# Substitutions in a nanobody against an archaeal protein

The target was a pyridoxamine 5'-phosphate oxidase N-terminal domain-containing protein from Archaea.

Target sequence: MRIPEEIRNILYGNYFGYVCTSDKNDQPHLTPVFFIYDENSQKLFFITNDRSKKVKNLAENPNISITIDIRDPVNPFNNEGVMAQGTATITDKAPIYFLSEETLQLYYDIYQEFKSKYQKVIENKPLGENDVIIQINVEKIVYWKGPHFKSVLFKKDE

Starting nanobody binder, numbered sequentially along the chain: QVQLQESGGGLEQPGGSLRLSCATSGVISGLARIGWYRQAPGKQRELVATFFEGGDILYADFVEGRFTISRDNAKNTVYLQMNGLRPEDTAVYYCHALLRGRERFTYQNYWGQGTQVTVSS

Structure prediction before any mutation:
């Protein structure tokens, strides 16, 4: 069964989200990222600097969430969003010519999707030496519209 | 299954040229990219040049404009023209194809047997 259409519309129709990570002392860190979502793999992807607090936190604690919201400027009861949560993996950090063959292609494919969505707003490098891709294995999505909430849980066998 | 066969390696003097060829055979479905890697003894295999399905080309920084990747689709062959050869270019050069798997963002590697390039010091 596919995720509900309202959740899909938010995840595929929007590019910014706010990512939350925490260190071993439970100090939260919340920052915006550009992201993409793939329903078939149940994964969400974003690119970040390899020395960022996000990466340091995820090395200690792989738990992660991201929130995407859509605000109605006139009627807050039309405000809508999702929070996705799960566990993260971090791609290898290497010069491009030493990356694994699959990791190089993942960077290229992800950058092409961002380029397609943002055209020339985002600087289009195939790979940055100081960038990593974070993959969120999505385990739970919470959807809201105004006062209404709905949750979707994913099986780990998928 | 995709098969890759390299040819064109050999011994050359510094500043010389070689052209490597990679003949492809078998069923190619979902090609993501095809190109060249190299590995010197005791070193990690490294990208030299690759030709993405969409037509973009990526060269490793050490190429410095000396090598050119090209492709002849009628012959199912990918070439690496190597000019301005240096002793540090000495390595086994591998043709590499990456095909897309059934799941999005999954990939399968295919490698040739390799061809030796030796540049005398």
């Amino acid at each position: 069964m596919r995720i509900p259409e309202e959740i899909r519309n938010i995840l595929y129709g929007n590019y910014f989200g706010y990512v939350c990570t925490s260190d071993k002392n439970d100090q939260p860190h919340l920052t915006p990222v550009f992201f993409i979502y793939d329903e078939n793999s149940q994964k969400l992807f974003f690119i970040t600097n390899d020395r960022s607090k996000k990466v340091k936190n995820l090395a200690e604690n792989p738990n992660i969430s991201i929130t995407i919201d859509i605000r109605d400027p006139v009627n807050p009861f039309n405000n809508e969003g999702v929070m996705a949560q799960g566990t993260a993996t971090i791609t290898d950090k290497a010069p491009i010519y030493f990356l694994s063959e699959e990791t190089l292609q993942l960077y290229y494919d992800i950058y092409q999707e961002f380029k397609s969505k943002y055209q020339k707003v985002i600087e289009n490098k195939p790979l940055g030496e100081n960038d990593v891709i974070i993959q969120i294995n999505v385990e739970k999505i919470v959807y809201w519209k105004g006062p209404h909430f709905k949750s979707v849980l994913f099986k780990k066998d998928e | 299954q995709v098969q890759l066969q390299e040819s064109g390696g050999g011994l050359e003097q510094p500043g010389g040229s070689l052209r490597l060829s990679c003949a492809t055979s078998g069923v190619i479905s979902g090609l993501a990219r095809i190109g060249w890697y190299r590995q010197a003894p005791g070193k990690q295999r490294e990208l030299v040049a690759t030709f993405f399905e969409g037509g973009d080309i990526l060269y490793a920084d050490f190429v410095e404009g000396r090598f050119t990747i090209s492709r002849d689709n009628a012959k199912n062959t990918v070439y690496l023209q190597m000019n301005g050869l240096r002793p540090e270019d000495t390595a086994v050069y591998y043709c590499h194809a990456l095909l897309r798997g059934r799941e999005r963002f999954t990939y399968q590697n295919y490698w040739g047997q390799g061809t030796q390039v030796t540049v005398s010091s």

All structures and binding outcomes here were predicted by computation rather than measured.

## 1. F52Y+D56N

In the binder's CDR2, F52 lay against target Q105 and Y108, while D56 touched and hydrogen-bonded to Y108. The F52Y+D56N variant was set against the parent sequence (the best design so far), and its predicted binding was inferior.

Y52 kept both contacts, whereas N56 kept only the hydrogen bond. Lost packing may have mattered, despite a new salt bridge from binder R45 to target E101. Neither substitution was kept.

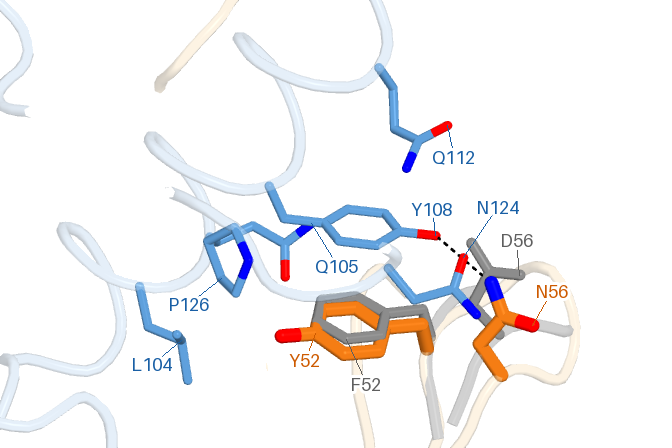
F52Y+D56N near target Q105 and Y108, with old side chains gray, new ones orange and target residues blue. These views use one predicted model apiece and draw its polar contacts as dashes; the text follows the consensus of the predictions, so the two can differ.

## 2. R102S

Binder R102, in CDR3, had no lasting contact with the target. R102S tended to leave predicted binding alone.

Serine found no steady partner either, which probably explained the result, although the salt bridge from binder R45 to target E101 appeared again. The parent sequence stayed unchanged.

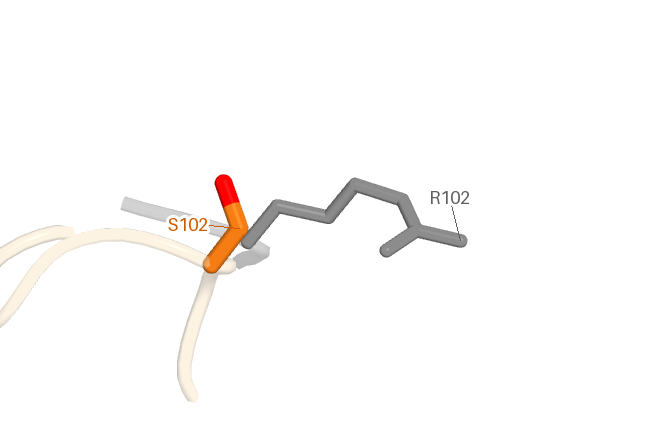
R102S, with no target residue near enough to draw.

## 3. E103I+N109S

In CDR3, E103 grazed target N40, while N109 touched target E101 and hydrogen-bonded to E102. For the E103I+N109S variant, predicted affinity rose relative to the parent sequence.

I103 settled against target S41, and S109 only brushed the two glutamates. Removing a negative charge near an acidic surface may have helped, as may the new packing, but neither substitution was tested alone. Both were carried forward.

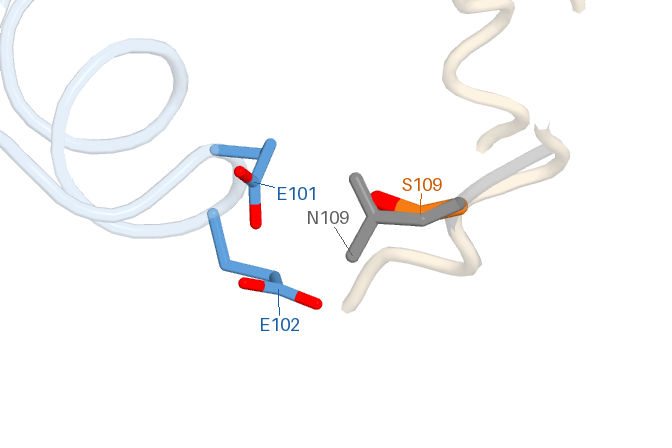
N109S beside target E101 and E102.

## 4. L98Y+Y107H

Both CDR3 positions faced a target helix: L98 touched its E101 and Q105, while Y107 lay along E102, Q105 and L106 and hydrogen-bonded to D109. For predicted binding, L98Y+Y107H was strongly detrimental.

The variant could not be placed reliably and was dropped. Tyrosine may have crowded the helix, or the shorter histidine may have fallen short of target D109.

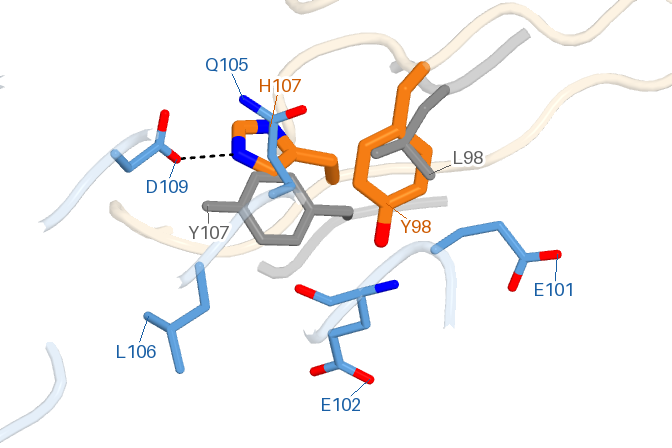
L98Y+Y107H with target E101, E102, Q105, L106 and D109.

## 5. R33W+R104E

R33, in CDR1, touched target L104 and hydrogen-bonded to Q105 and the E101 backbone. R104, in CDR3, formed salt bridges with target D38 and E113. Set against the parent sequence, R33W+R104E was far inferior in predicted binding.

W33 touched target E101 and L104 without those hydrogen bonds, and E104 put a negative charge beside target D38. Binder S109 gained a hydrogen bond, but packing against target S41 and L106 was lost. Either substitution could have been responsible, and both were discarded.

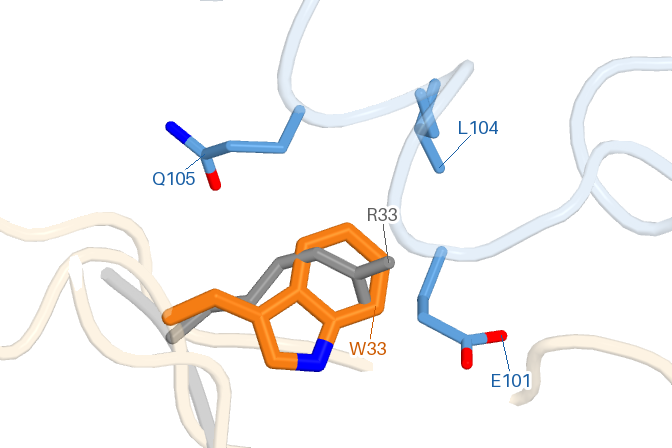
R33W beside target E101, L104 and Q105.

## 6. R104D+F105Y

Next to the salt-bridging R104, binder F105 nestled among target D38, F45, L106, D109 and I110. The pair R104D+F105Y tended to improve predicted binding.

Y105 kept the same neighbours, and its hydroxyl plausibly suited this partly polar pocket. D104 touched target D38 and N40 and made a backbone hydrogen bond to N40. That may have offset the like charge beside D38, though the contacts did not clearly explain the gain. Both substitutions entered the parent sequence.

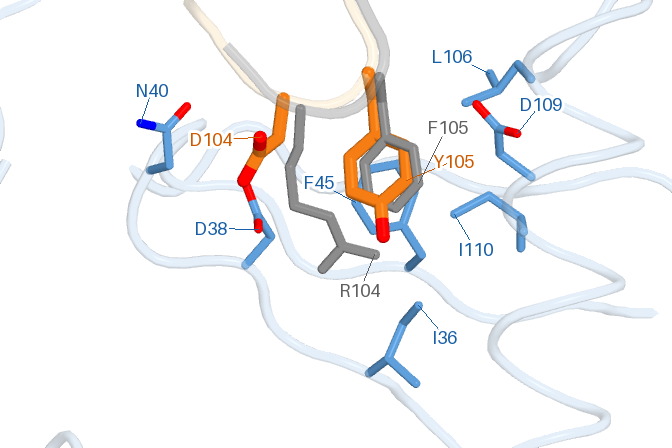
R104D+F105Y among target D38, N40, F45, L106, D109 and I110.

## 7. L98I+Y105E

Binder L98 rested on target Q105, and binder Y105 occupied the pocket between the target's strands and helix. For L98I+Y105E, predicted affinity fell sharply.

No dependable complex emerged, and the pair was dropped. Burying a carboxylate between target D38 and D109 would probably be costly, though isoleucine's branching could also have contributed.

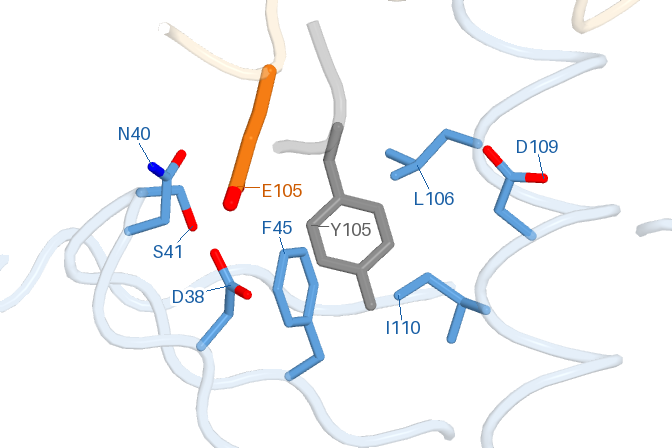
Y105E laid onto the parent's pose, near target D38, F45 and D109.

## 8. A32T+Y105V

A32, in CDR1, touched target Q105, while binder Y105 reached target F45, L106 and I110. For modelled binding, A32T+Y105V was highly detrimental.

The binder's placement became uncertain. Valine may have been too short to fill the pocket, or threonine too bulky for alanine's place. Neither was retained.

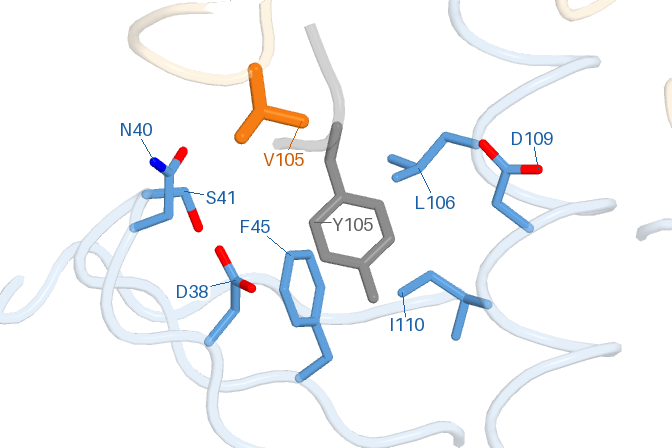
Y105V laid onto the parent's pose, near target F45, L106 and I110.

## 9. D104N

Binder D104 touched target N40 and the similarly charged D38. The D104N variant was compared with the parent sequence, and its predicted binding was superior.

N104 preserved the packing and the backbone hydrogen bond to target N40, and added a hydrogen bond to D38. Asparagine resembles aspartate in shape but is neutral and can donate hydrogen bonds, so it likely turned repulsion into attraction. It was carried forward.

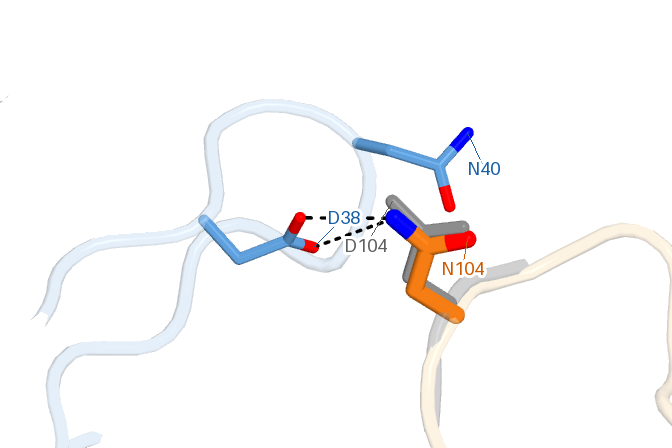
D104N beside target D38 and N40.

## 10. Y59T+R100M

Y59, in CDR2, had no persistent target contact, whereas R100, in CDR3, formed a salt bridge with target D109. Y59T+R100M tended to worsen predicted binding greatly.

The model gave no trustworthy arrangement, and the pair was rejected. Losing the salt bridge was a plausible cause, although Y59 may have supported the nanobody's own fold.

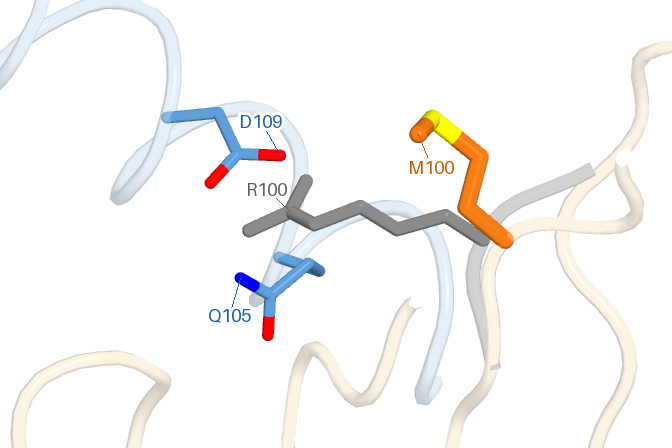
R100M laid onto the parent's pose, beside target Q105 and D109.

## 11. Y105F+Y107L

Binder Y105 filled the pocket, and Y107 lay along the helix, hydrogen-bonded to target D109. For Y105F+Y107L, expected affinity fell far below that of the parent sequence.

New contacts could not be assigned reliably, and neither substitution was kept. Phenylalanine had occupied the pocket in earlier designs, so suspicion fell more on losing Y107's ring and hydroxyl.

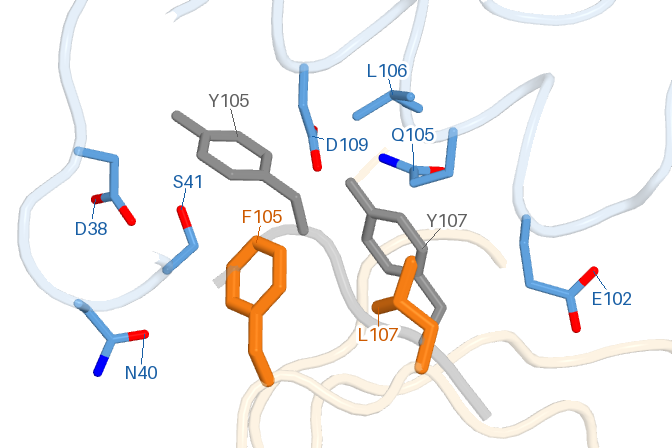
Y105F+Y107L laid onto the parent's pose, near target D38, E102, Q105, L106 and D109.

## 12. R33T+Y105L

Binder R33 hydrogen-bonded to target E101 and Q105, while binder Y105 met the pocket's hydrophobic lining. For predicted binding, R33T+Y105L was severely detrimental.

The variant had no well-defined position on the target and was set aside. Threonine probably lacked arginine's reach, and leucine may have been a poor replacement for a flat ring.

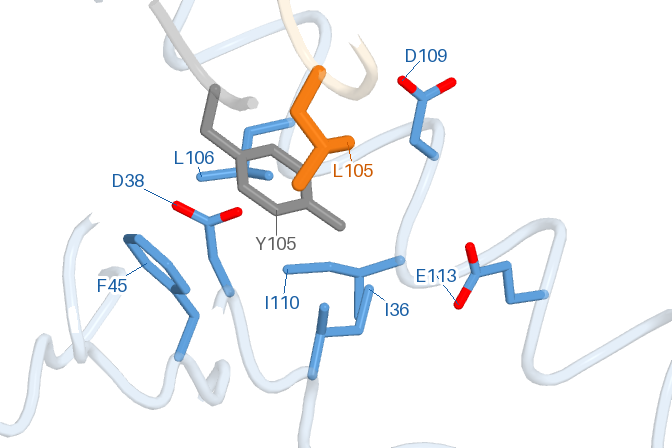
Y105L among target I36, D38, F45, L106 and I110.

## 13. S109R

Binder S109 only skimmed target E101 and E102. Set against the parent sequence, S109R was inferior in predicted binding.

Yet R109 formed salt bridges with both glutamates. Binder R33 also gained contact with target Q105, while framework Y37 lost its contact with target E101. The contacts left the decline largely unexplained, though immobilizing and desolvating arginine may have cost more than the bridges returned. S109 stayed.

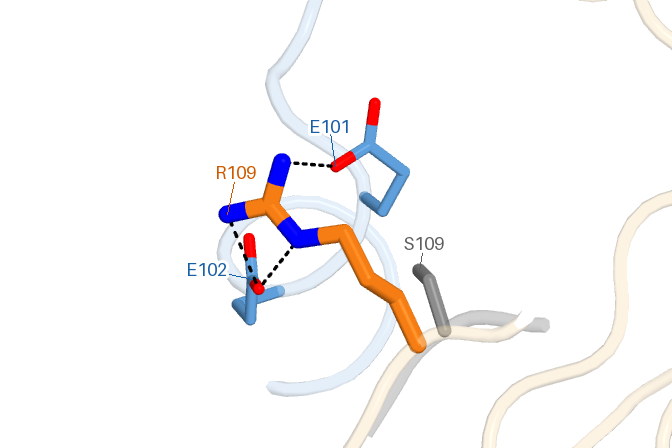
S109R beside target E101 and E102.

## 14. Y105N+Y107W

Binder Y105 and Y107 both contacted target L106 and D109. Y105N+Y107W tended to make predicted binding much worse.

N105 scarcely reached the pocket's residues, and W107 stayed on the helix without the hydrogen bond to target D109. Binder Y37, I103 and N104 also lost interactions, although D56 gained a hydrogen bond to target Q112. An underfilled pocket and the missing bond to D109 may both have loosened the interface. The pair was discarded.

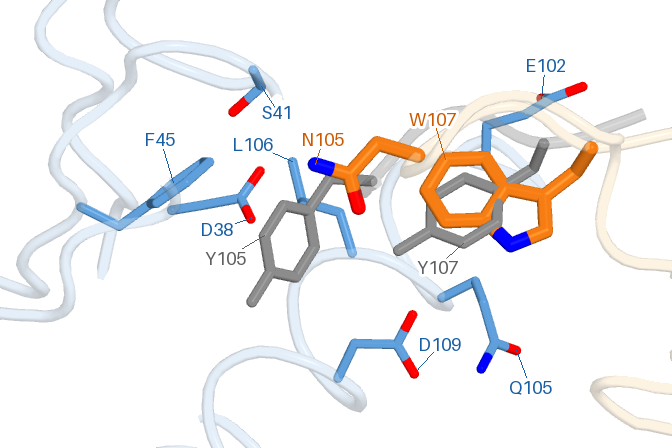
Y105N+Y107W with target D38, F45, E102, Q105, L106 and D109.

## 15. L98K+Y107Q

Binder L98 touched target E101 and Q105, beside the stretch of helix covered by binder Y107. For L98K+Y107Q, predicted affinity dropped steeply.

No reliable binding geometry was found, and the parent sequence stood. Flexible polar side chains probably covered the helix less well than leucine and tyrosine, though their separate effects were unknown.

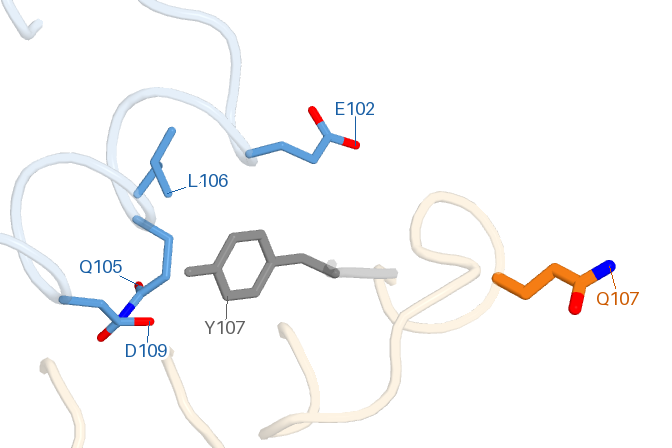
Y107Q laid onto the parent's pose, near target E102, Q105, L106 and D109.

## The final design and what the predictions favored

The best design carried E103I+R104N+F105Y+N109S, all in CDR3, and its predicted binding was far better than that of the starting nanobody.

Final sequence: QVQLQESGGGLEQPGGSLRLSCATSGVISGLARIGWYRQAPGKQRELVATFFEGGDILYADFVEGRFTISRDNAKNTVYLQMNGLRPEDTAVYYCHALLRGRINYTYQSYWGQGTQVTVSS

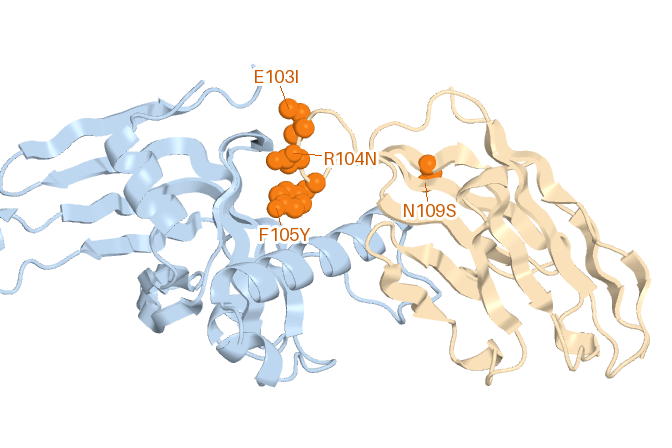
The final complex, with the target pale blue, the binder pale orange and the substituted side chains as orange spheres.

The predictions favored an aromatic ring at binder position 105, against target F45, L106 and I110, and tyrosine at 107, lying along the helix and bonded to target D109. Every variant that removed the ring at 105 or replaced Y107 fared far worse, though each carried two substitutions. The same caution applied to keeping binder R33 for its hydrogen bonds, L98 for packing and R100 for its salt bridge.

Around this core, the best design kept F52 and D56 against target Y108, along with framework contacts to target Y97, F98 and E101. Beside target D38, neutral asparagine was preferred to aspartate at binder position 104, while hydrophobic I103 and small S109 were favored as a pair.

The predictions argued against small or acidic side chains in the pocket, and against assuming that an acidic target always rewards positive charge. The salt bridges of binder R104 were dispensable in the models, and adding arginine at 109 lowered predicted affinity despite forming new ones.